# Fitting a helical minibinder to ArsR

The binder covers a largely nonpolar surface on the regulatory protein ArsR from Pseudomonadota. Helices from near both ends of the target chain form this patch, which is rich in alanine and leucine and includes a few charged side chains.

Target sequence: MLADDMEKAADAASELLQSLGHRSRLLIMCHLIDGEKSVGQLAALLQTRESTVSQHLALLRKDRLVATRREGQTVFYSIASEPARQLVELLHGLFCPGVGQGR

Starting binder, 73 residues in two helices: SSEEEIAEKSLKRFNKVADEFAKKQVKAYFEMKLGEPDVSEEEAEELAEELREKLREFFEKIYEMELEKAKNN

In silico complex, binder last:
């Protein structure tokens, strides 16, 4: 029973670390802490191409770390995993440039 | 006991993944700063250790979440 809970925790935590091991995906999650953002907003924040951000967002969505909301022709992304949010908040001061802890 | 051995193996497995994550993030962080003077292996190790400590805190939070799920089942 306790061993099962520890094993589940180790699996969940390890999978999350592997999903966020890419620097760009971690930075995307950092910028989502304070609210949803579109691909264009994230590309501007990361100073990179929208196609590059879209590829990372697709991987994050496949791992169920982000969710989408459509408004007209724009798609907004938000954090969908509370464990992922907590991990990013713990890492905030080291890897989240200029992003506040506020909502 | 057998349960304690399984728990220790699970923690060791997580620590291995956490160490690799920390090394990768520290490497990426200082690769962005390669044009900066005075980046050293000592600074990288200090940052990696700080990151490993935060990852242990994160694991404890996930473990507590799993314990709460078990109580509600």
């Amino acid at each position: 029973m306790l061993a099962d809970d520890m094993e589940k925790a180790a699996d969940a935590a390890s999978e999350l670390l592997q999903s966020l091991g890419h620097r760009s995906r971690l930075l995307i999650m950092c910028h989502l802490i304070d609210g949803e953002k579109s691909v264009g907003q994230l590309a501007a924040l990361l100073q990179t191409r929208e196609s590059t951000v879209s590829q990372h967002l697709a991987l994050l969505r496949k791992d169920r770390l982000v969710a989408t909301r459509r408004e007209g022709q724009t798609v907004f992304y938000s954090i969908a995993s509370e464990p992922a949010r907590q991990l990013v908040e713990l890492l905030h001061g080291l890897f989240c440039p200029g992003v506040g802890q506020g909502r | 006991s057998s349960e304690e051995e399984i728990a220790e193996k699970s923690l060791k497995r997580f620590n291995k993944v956490a160490d690799e994550f920390a090394k990768k993030q520290v490497k990426a962080y200082f690769e962005m700063k390669l044009g900066e003077p005075d980046v050293s292996e000592e600074e990288a190790e200090e940052l990696a250790e700080e990151l490993r400590e935060k990852l242990r805190e994160f694991f404890e939070k996930i473990y507590e979440m799993e314990l709460e799920k078990a109580k509600n089942n």

Every structure and outcome here is a computational prediction, and none comes from an assay. Each step mutates the incumbent, the best design so far, and is compared with it. Residues belong to the binder unless marked as the target's.

## F21→Q, Q25→L and Y63→L

Does the variant with F21→Q, Q25→L and Y63→L retain less affinity than the starting design? Yes, it is predicted to retain far less.

F21 lies against target L17, L20, G21 and L91, whereas glutamine reaches only L17. L25 loses the hydrogen bond to the backbone of target G21, and L63 leaves target D5. Replacing a ring with a polar amide among leucines is plausibly costly, though the three effects cannot be separated.

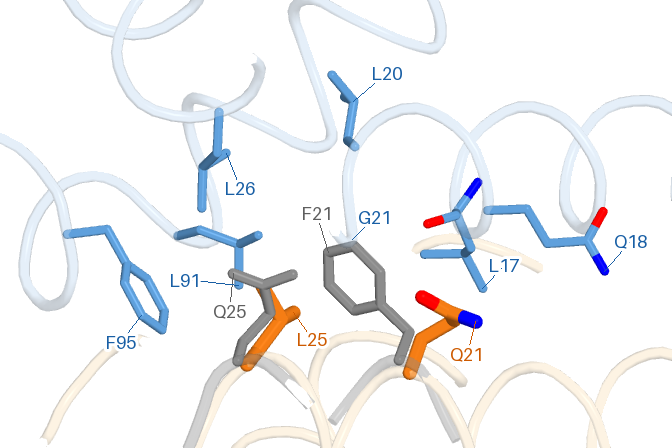
Q25→L and F21→Q near target L17, L20, G21, L91 and F95, with old side chains gray, new ones orange and target residues blue. These views use one predicted model apiece and draw its polar contacts as dashes; some don't hold up in repeat predictions, and the text doesn't count them.

## K54→Y

Does K54→Y make a better, worse or equivalent binder? A worse one, by prediction.

On the second helix, K54 rests against target L94. Tyrosine keeps that contact and adds target L90, so the contacts alone do not explain the decline.

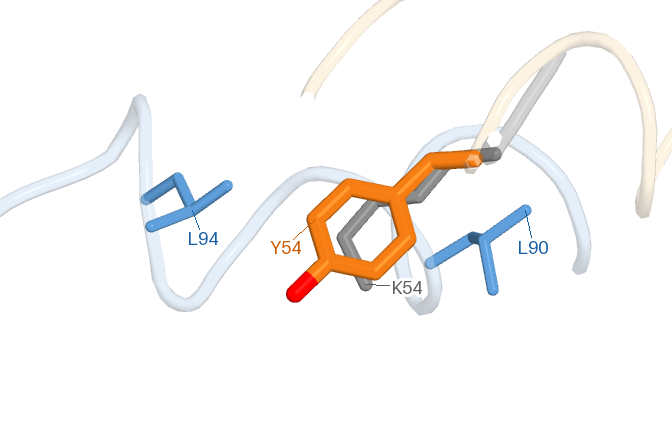
K54→Y beside target L90 and L94.

## V17→T, Q25→Y and Y63→K

True or false: would V17→T, Q25→Y and Y63→K boost affinity? False; computed affinity falls sharply.

T17 keeps target L17 but loses S14. Y25 trades the backbone hydrogen bond for contact with target L26, while K63 swaps target D5 for M1. Elsewhere, Y29, L47 and L55 lose hydrophobic partners, suggesting a poorer fit along both helices.

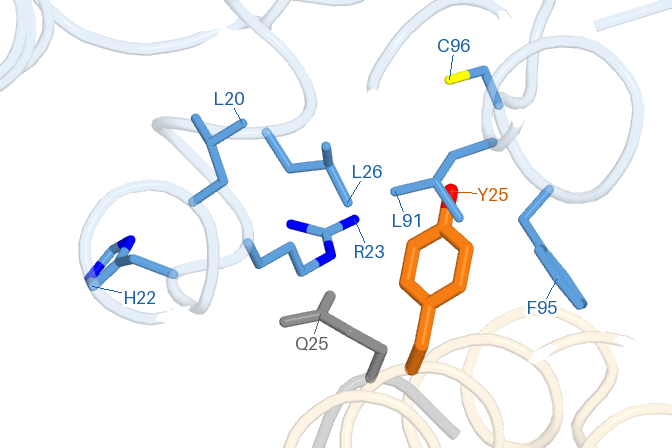
Q25→Y near target L26, L91 and F95.

## A7→M, Y29→I and I62→A

What happens when the binder carries A7→M, Y29→I and I62→A? Binding is predicted to deteriorate greatly.

In the incumbent, A7 meets target M6, Y29 meets target F95, and I62 bridges target A9 and P83. The variant cannot be placed reliably, so crowding at position 7 or a cavity at 62 remains conjecture.

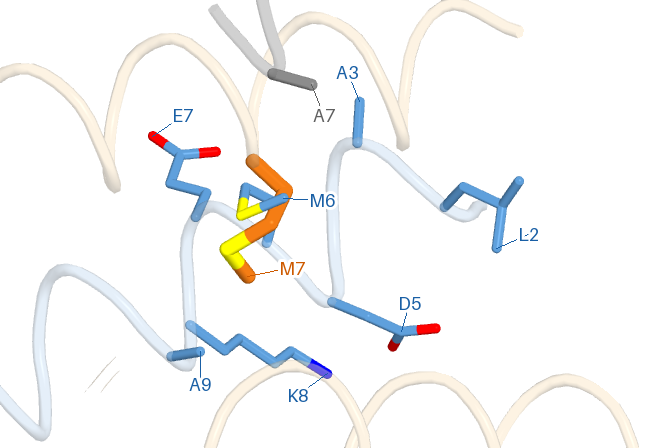
A7→M near target A3, M6 and E7, with the variant laid onto the earlier design's pose.

## F21→Y

How does the F21→Y variant bind compared with the incumbent? It is predicted to bind more tightly and becomes the incumbent.

Tyrosine preserves the ring's contacts, adds target L87 and hydrogen-bonds to the backbone of target L20. The binder also shifts: I6 moves from target A3 to E7, S10 leaves target M6 to hydrogen-bond with D11, and L11 meets target A10. Q25 loses its hydrogen bond. The gain may reflect this new seating as much as the hydroxyl itself.

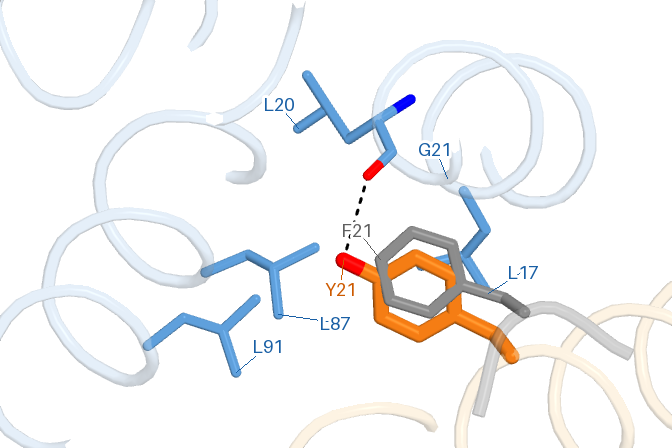
F21→Y among target L17, L20, G21, L87 and L91.

## G35→S, E43→K and K54→L

Does the variant with G35→S, E43→K and K54→L retain less affinity? Yes, far less in the model.

Positions 35 and 43 have no lasting target contact before or after. K54 now rests on target L90, while its replacement only grazes target L90 and L94. The binder shifts, returning A7 and S10 to target M6, which may undo the preceding gain.

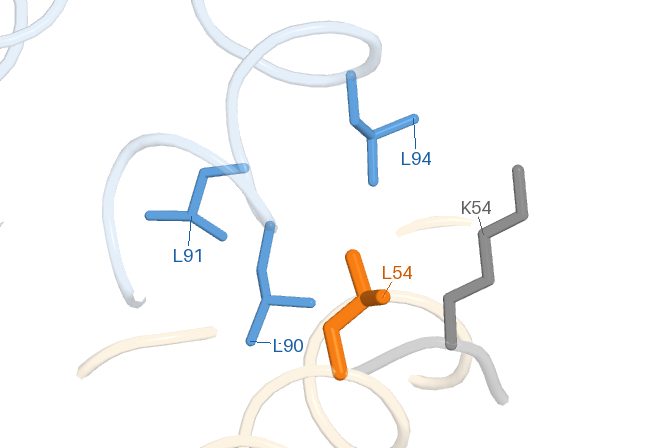
K54→L near target L90, L91 and L94.

## Y29→F, E36→P and D38→N

Do Y29→F, E36→P and D38→N make a better, worse or equivalent binder? The prediction is a much worse one.

Y29 touches target L94 and F95; phenylalanine touches target L26, L91 and F95. The binder moves, and S10 loses its hydrogen bond to target D11. Both loop mutations lie away from the interface, although proline could alter the turn between the helices.

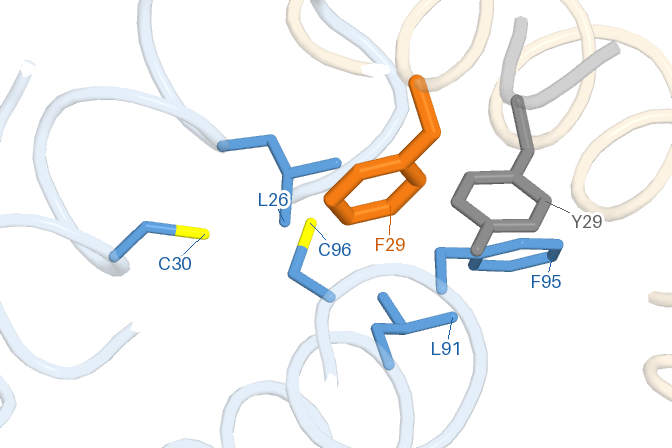
Y29→F near target L26, L91 and F95, with the old binder laid onto the new pose.

## F14→H, Q25→I and A28→E

True or false: would F14→H, Q25→I and A28→E raise affinity? False; predicted affinity drops steeply.

F14 covers target A10, A13 and L17, but the smaller, more polar histidine misses L17. I25 and E28 both settle against target F95, while S10 loses its hydrogen bond and Y21 leaves target L87. These losses may outweigh the added packing.

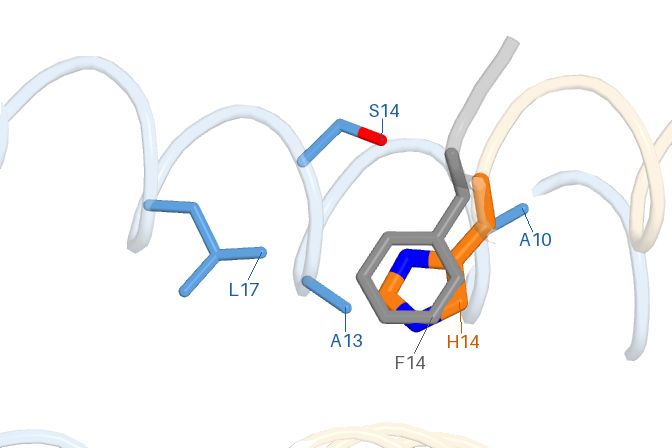
F14→H beside target A10, A13, S14 and L17.

## A7→V, Y21→R and Y63→W

What happens to binding with A7→V, Y21→R and Y63→W? It is expected to deteriorate severely.

No dependable pose emerges, so the new contacts are unknown. Arginine would bring a charge into the target leucines around Y21, a plausible penalty. The other mutations add bulk where A7 meets target A3 and Y63 meets target A9 and A10.

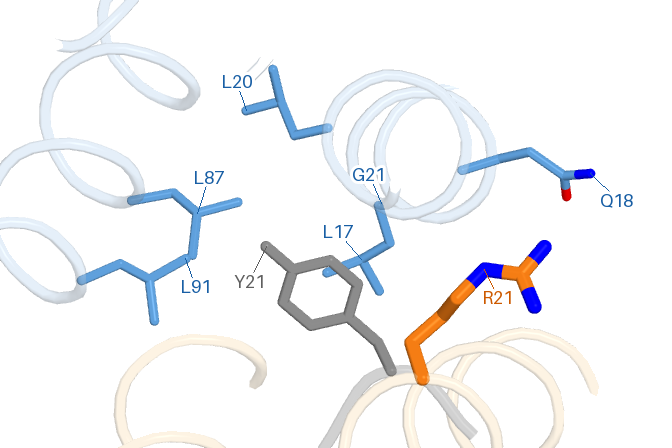
Y21→R with target L17, L20, L87 and L91.

## Y21→F, K23→E and E42→K

How does the variant with Y21→F, K23→E and E42→K compare with the incumbent? It binds more tightly in the model, and all three mutations carry forward.

Phenylalanine keeps all of tyrosine's packing, including target L87, so the backbone hydrogen bond appears dispensable here. Positions 23 and 42 make no persistent target contact. Their charge reversals might help indirectly, but the contacts do not account for the gain.

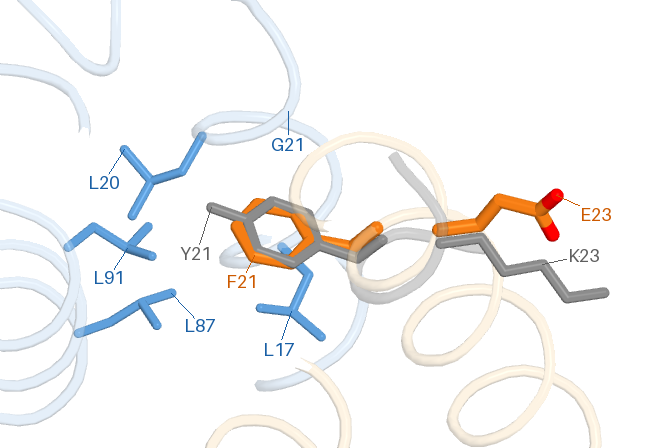
Y21→F and K23→E, with target L17, L20, G21, L87 and L91.

## F58→M

Does the F58→M variant retain less affinity than the incumbent? Yes, it is computed to retain much less.

F58 lies on target Q86, L87 and L90. The flexible methionine keeps target L87 but turns toward L16 and L17. The binder shifts, bringing A7 and S10 onto target M6 and breaking the hydrogen bond from S10. In this sequence, the ring seems to help hold the pose.

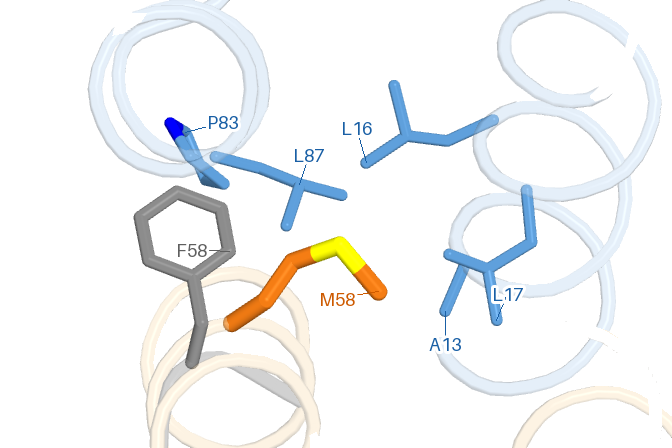
F58→M near target L16, L17 and L87, with the old binder laid onto the new pose.

## I6→V, M65→E and L67→V

Is the binder better, worse or equivalent with I6→V, M65→E and L67→V? Far worse, according to the prediction.

V6 only brushes target E7. M65 spans target E82, P83 and Q86, whereas glutamate scarcely reaches P83. V67 keeps target A9 but loses D5 and M6. Shorter side chains and an added negative charge probably loosen this end of the interface.

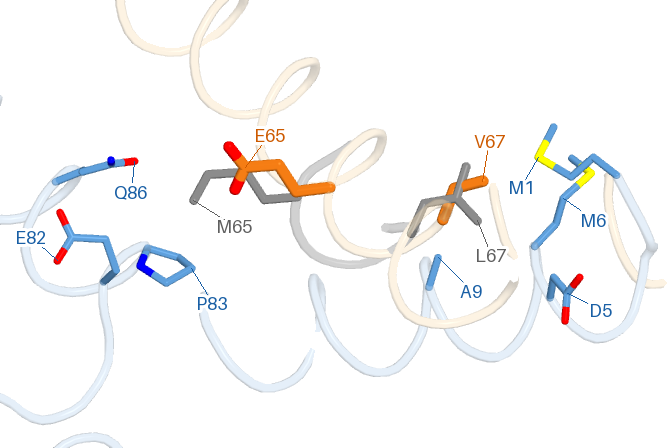
L67→V and M65→E near target D5, M6, A9, E82, P83 and Q86.

## G35→S, K54→L and F58→M

True or false: would G35→S, K54→L and F58→M boost affinity? True; predicted affinity rises, and this variant becomes the incumbent.

K54 has no stable partner by this point, but leucine rests on target L90. M58 keeps the ring's contacts with target Q86, L87 and L90, and S35 stays off the interface. Each mutation has appeared in a much poorer variant, so context matters. One possibility is that L54 and M58, a helical turn apart, fit around target L90 best as a pair.

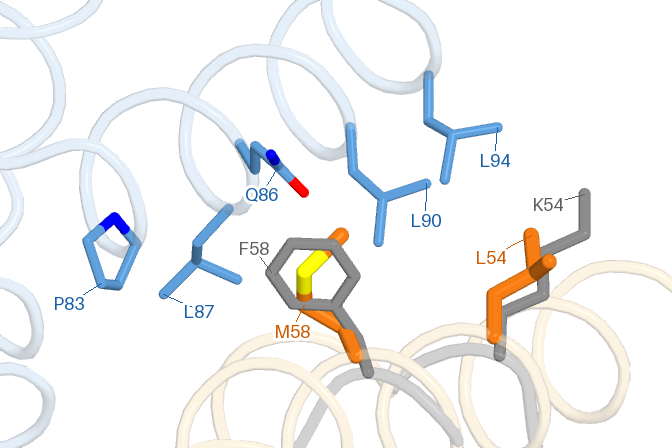
F58→M and K54→L beside target Q86, L87, L90 and L94.

## K24→S, F59→N and Y63→M

What happens when the binder carries K24→S, F59→N and Y63→M? Modelled binding deteriorates greatly.

S24 gives up a faint contact with target G21. N59 still meets target L17, and M63 still meets target A9 and A10. The partners explain little, but asparagine is a poor chemical match for leucine, and removing two rings may bury less nonpolar surface.

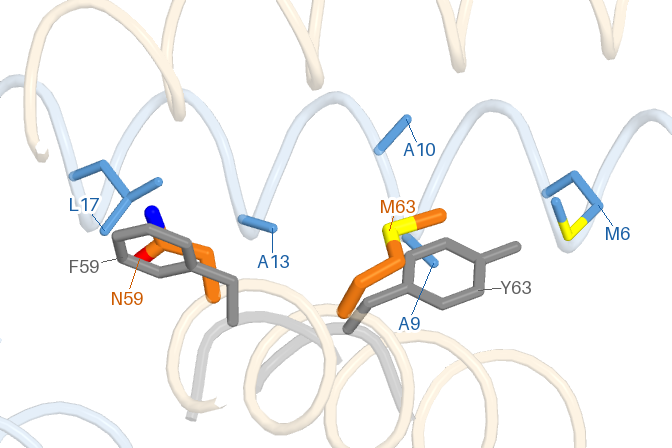
Y63→M and F59→N near target A9, A10, A13 and L17.

## E66→I

How does the E66→I variant bind compared with the incumbent? It is predicted to bind about as well, and E66 stays.

Both side chains lie against target A9, A12 and A13. Isoleucine should suit these alanines, but lost contacts at F14, I62 and A70 may cancel any benefit.

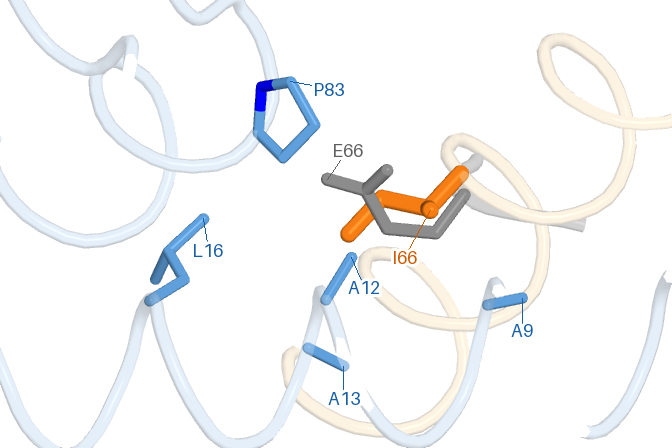
E66→I beside target A9, A12 and A13.

## M65→E

Does the M65→E variant retain less affinity? Yes, its predicted affinity is far lower.

M65 rests on target E82 and P83, while glutamate only skims P83. The binder also slips toward target M6. Here the mutation is harmful by itself, probably because it removes nonpolar packing and brings a like charge near target E82.

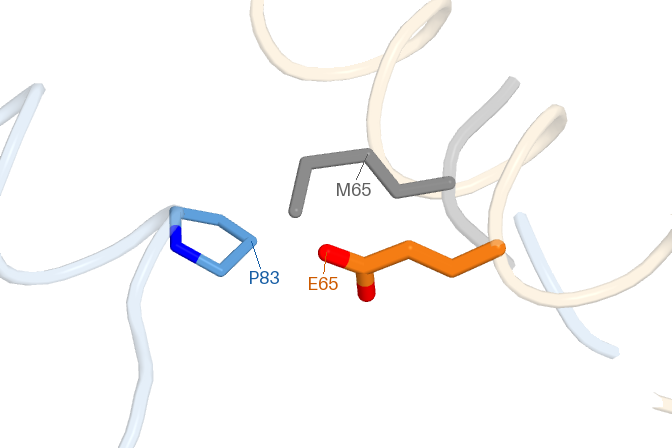
M65→E near target P83, with the old binder laid onto the new pose.

## A7→D, L51→K and A70→L

Do A7→D, L51→K and A70→L give a better, worse or equivalent binder? A worse one, as computed.

L70 extends alanine's contact with target D5 to K8 and A9. However, D7 leaves target A3, K51 puts a charged side chain against target L94, and L11 and F14 both lose target A10. The new charges may cost more than the leucine adds.

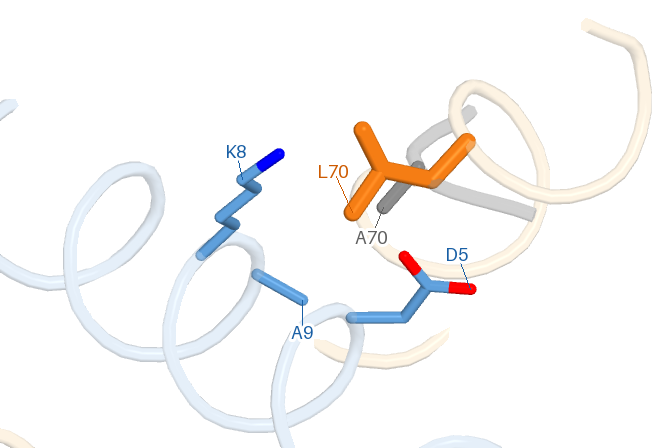
A70→L beside target D5, K8 and A9.

## I62→Y

True or false: would I62→Y raise affinity? False; modelled affinity falls a long way.

I62 sits between target A13, P83 and L87. Tyrosine loses target L87 and reaches A9 and A12, while the binder shifts and A7 returns to target M6. The ring is probably too bulky for this space between target helices.

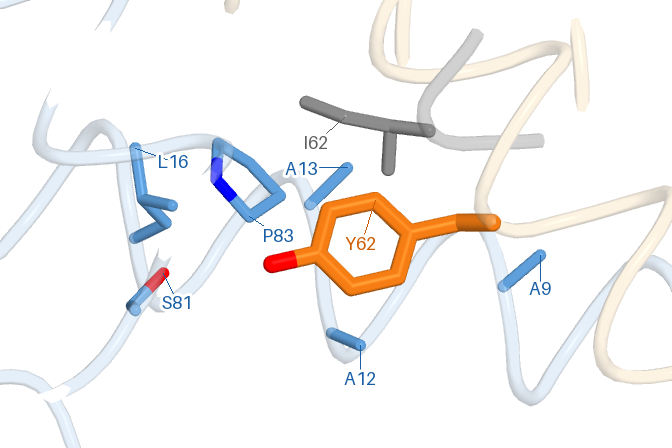
I62→Y near target A9, A12, A13 and P83, with the old binder laid onto the new pose.

## What ArsR wants from a binder

The best design carries K23→E, G35→S, E42→K, K54→L and F58→M. It is predicted to bind far better than the start, with a confidently modelled interface.

Final sequence: SSEEEIAEKSLKRFNKVADEFAEKQVKAYFEMKLSEPDVSEKEAEELAEELRELLREMFEKIYEMELEKAKNN

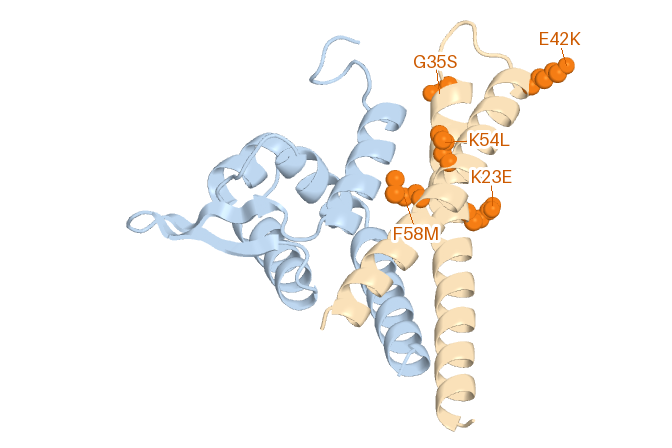
The final complex, with the target pale blue, the binder pale orange and side chains that differ from the start as orange spheres.

The predictions favor an aromatic center, with F14, F21 and F59 gathered around target L17. Position 21 also accepts tyrosine. Variants with histidine at 14, glutamine or arginine at 21, or asparagine at 59 fare poorly, though each carries other mutations.

Along the second helix, they favor medium-sized nonpolar side chains: L54 together with M58 near target L90, I62 between target A13 and L87, and M65 over target P83. Y63 and L67 cover the region around target A9, and position 66 accepts either glutamate or isoleucine. On the first helix, S10 hydrogen-bonds to target D11 and R13 forms a salt bridge with it, while Y29 covers target L94 and F95.

The predictions disfavor glutamate at 65, tyrosine at 54 or 62, and methionine at 58 introduced alone. They also disfavor shifts that return the first helix to target M6. An added contact is best judged by what happens to the rest of the interface.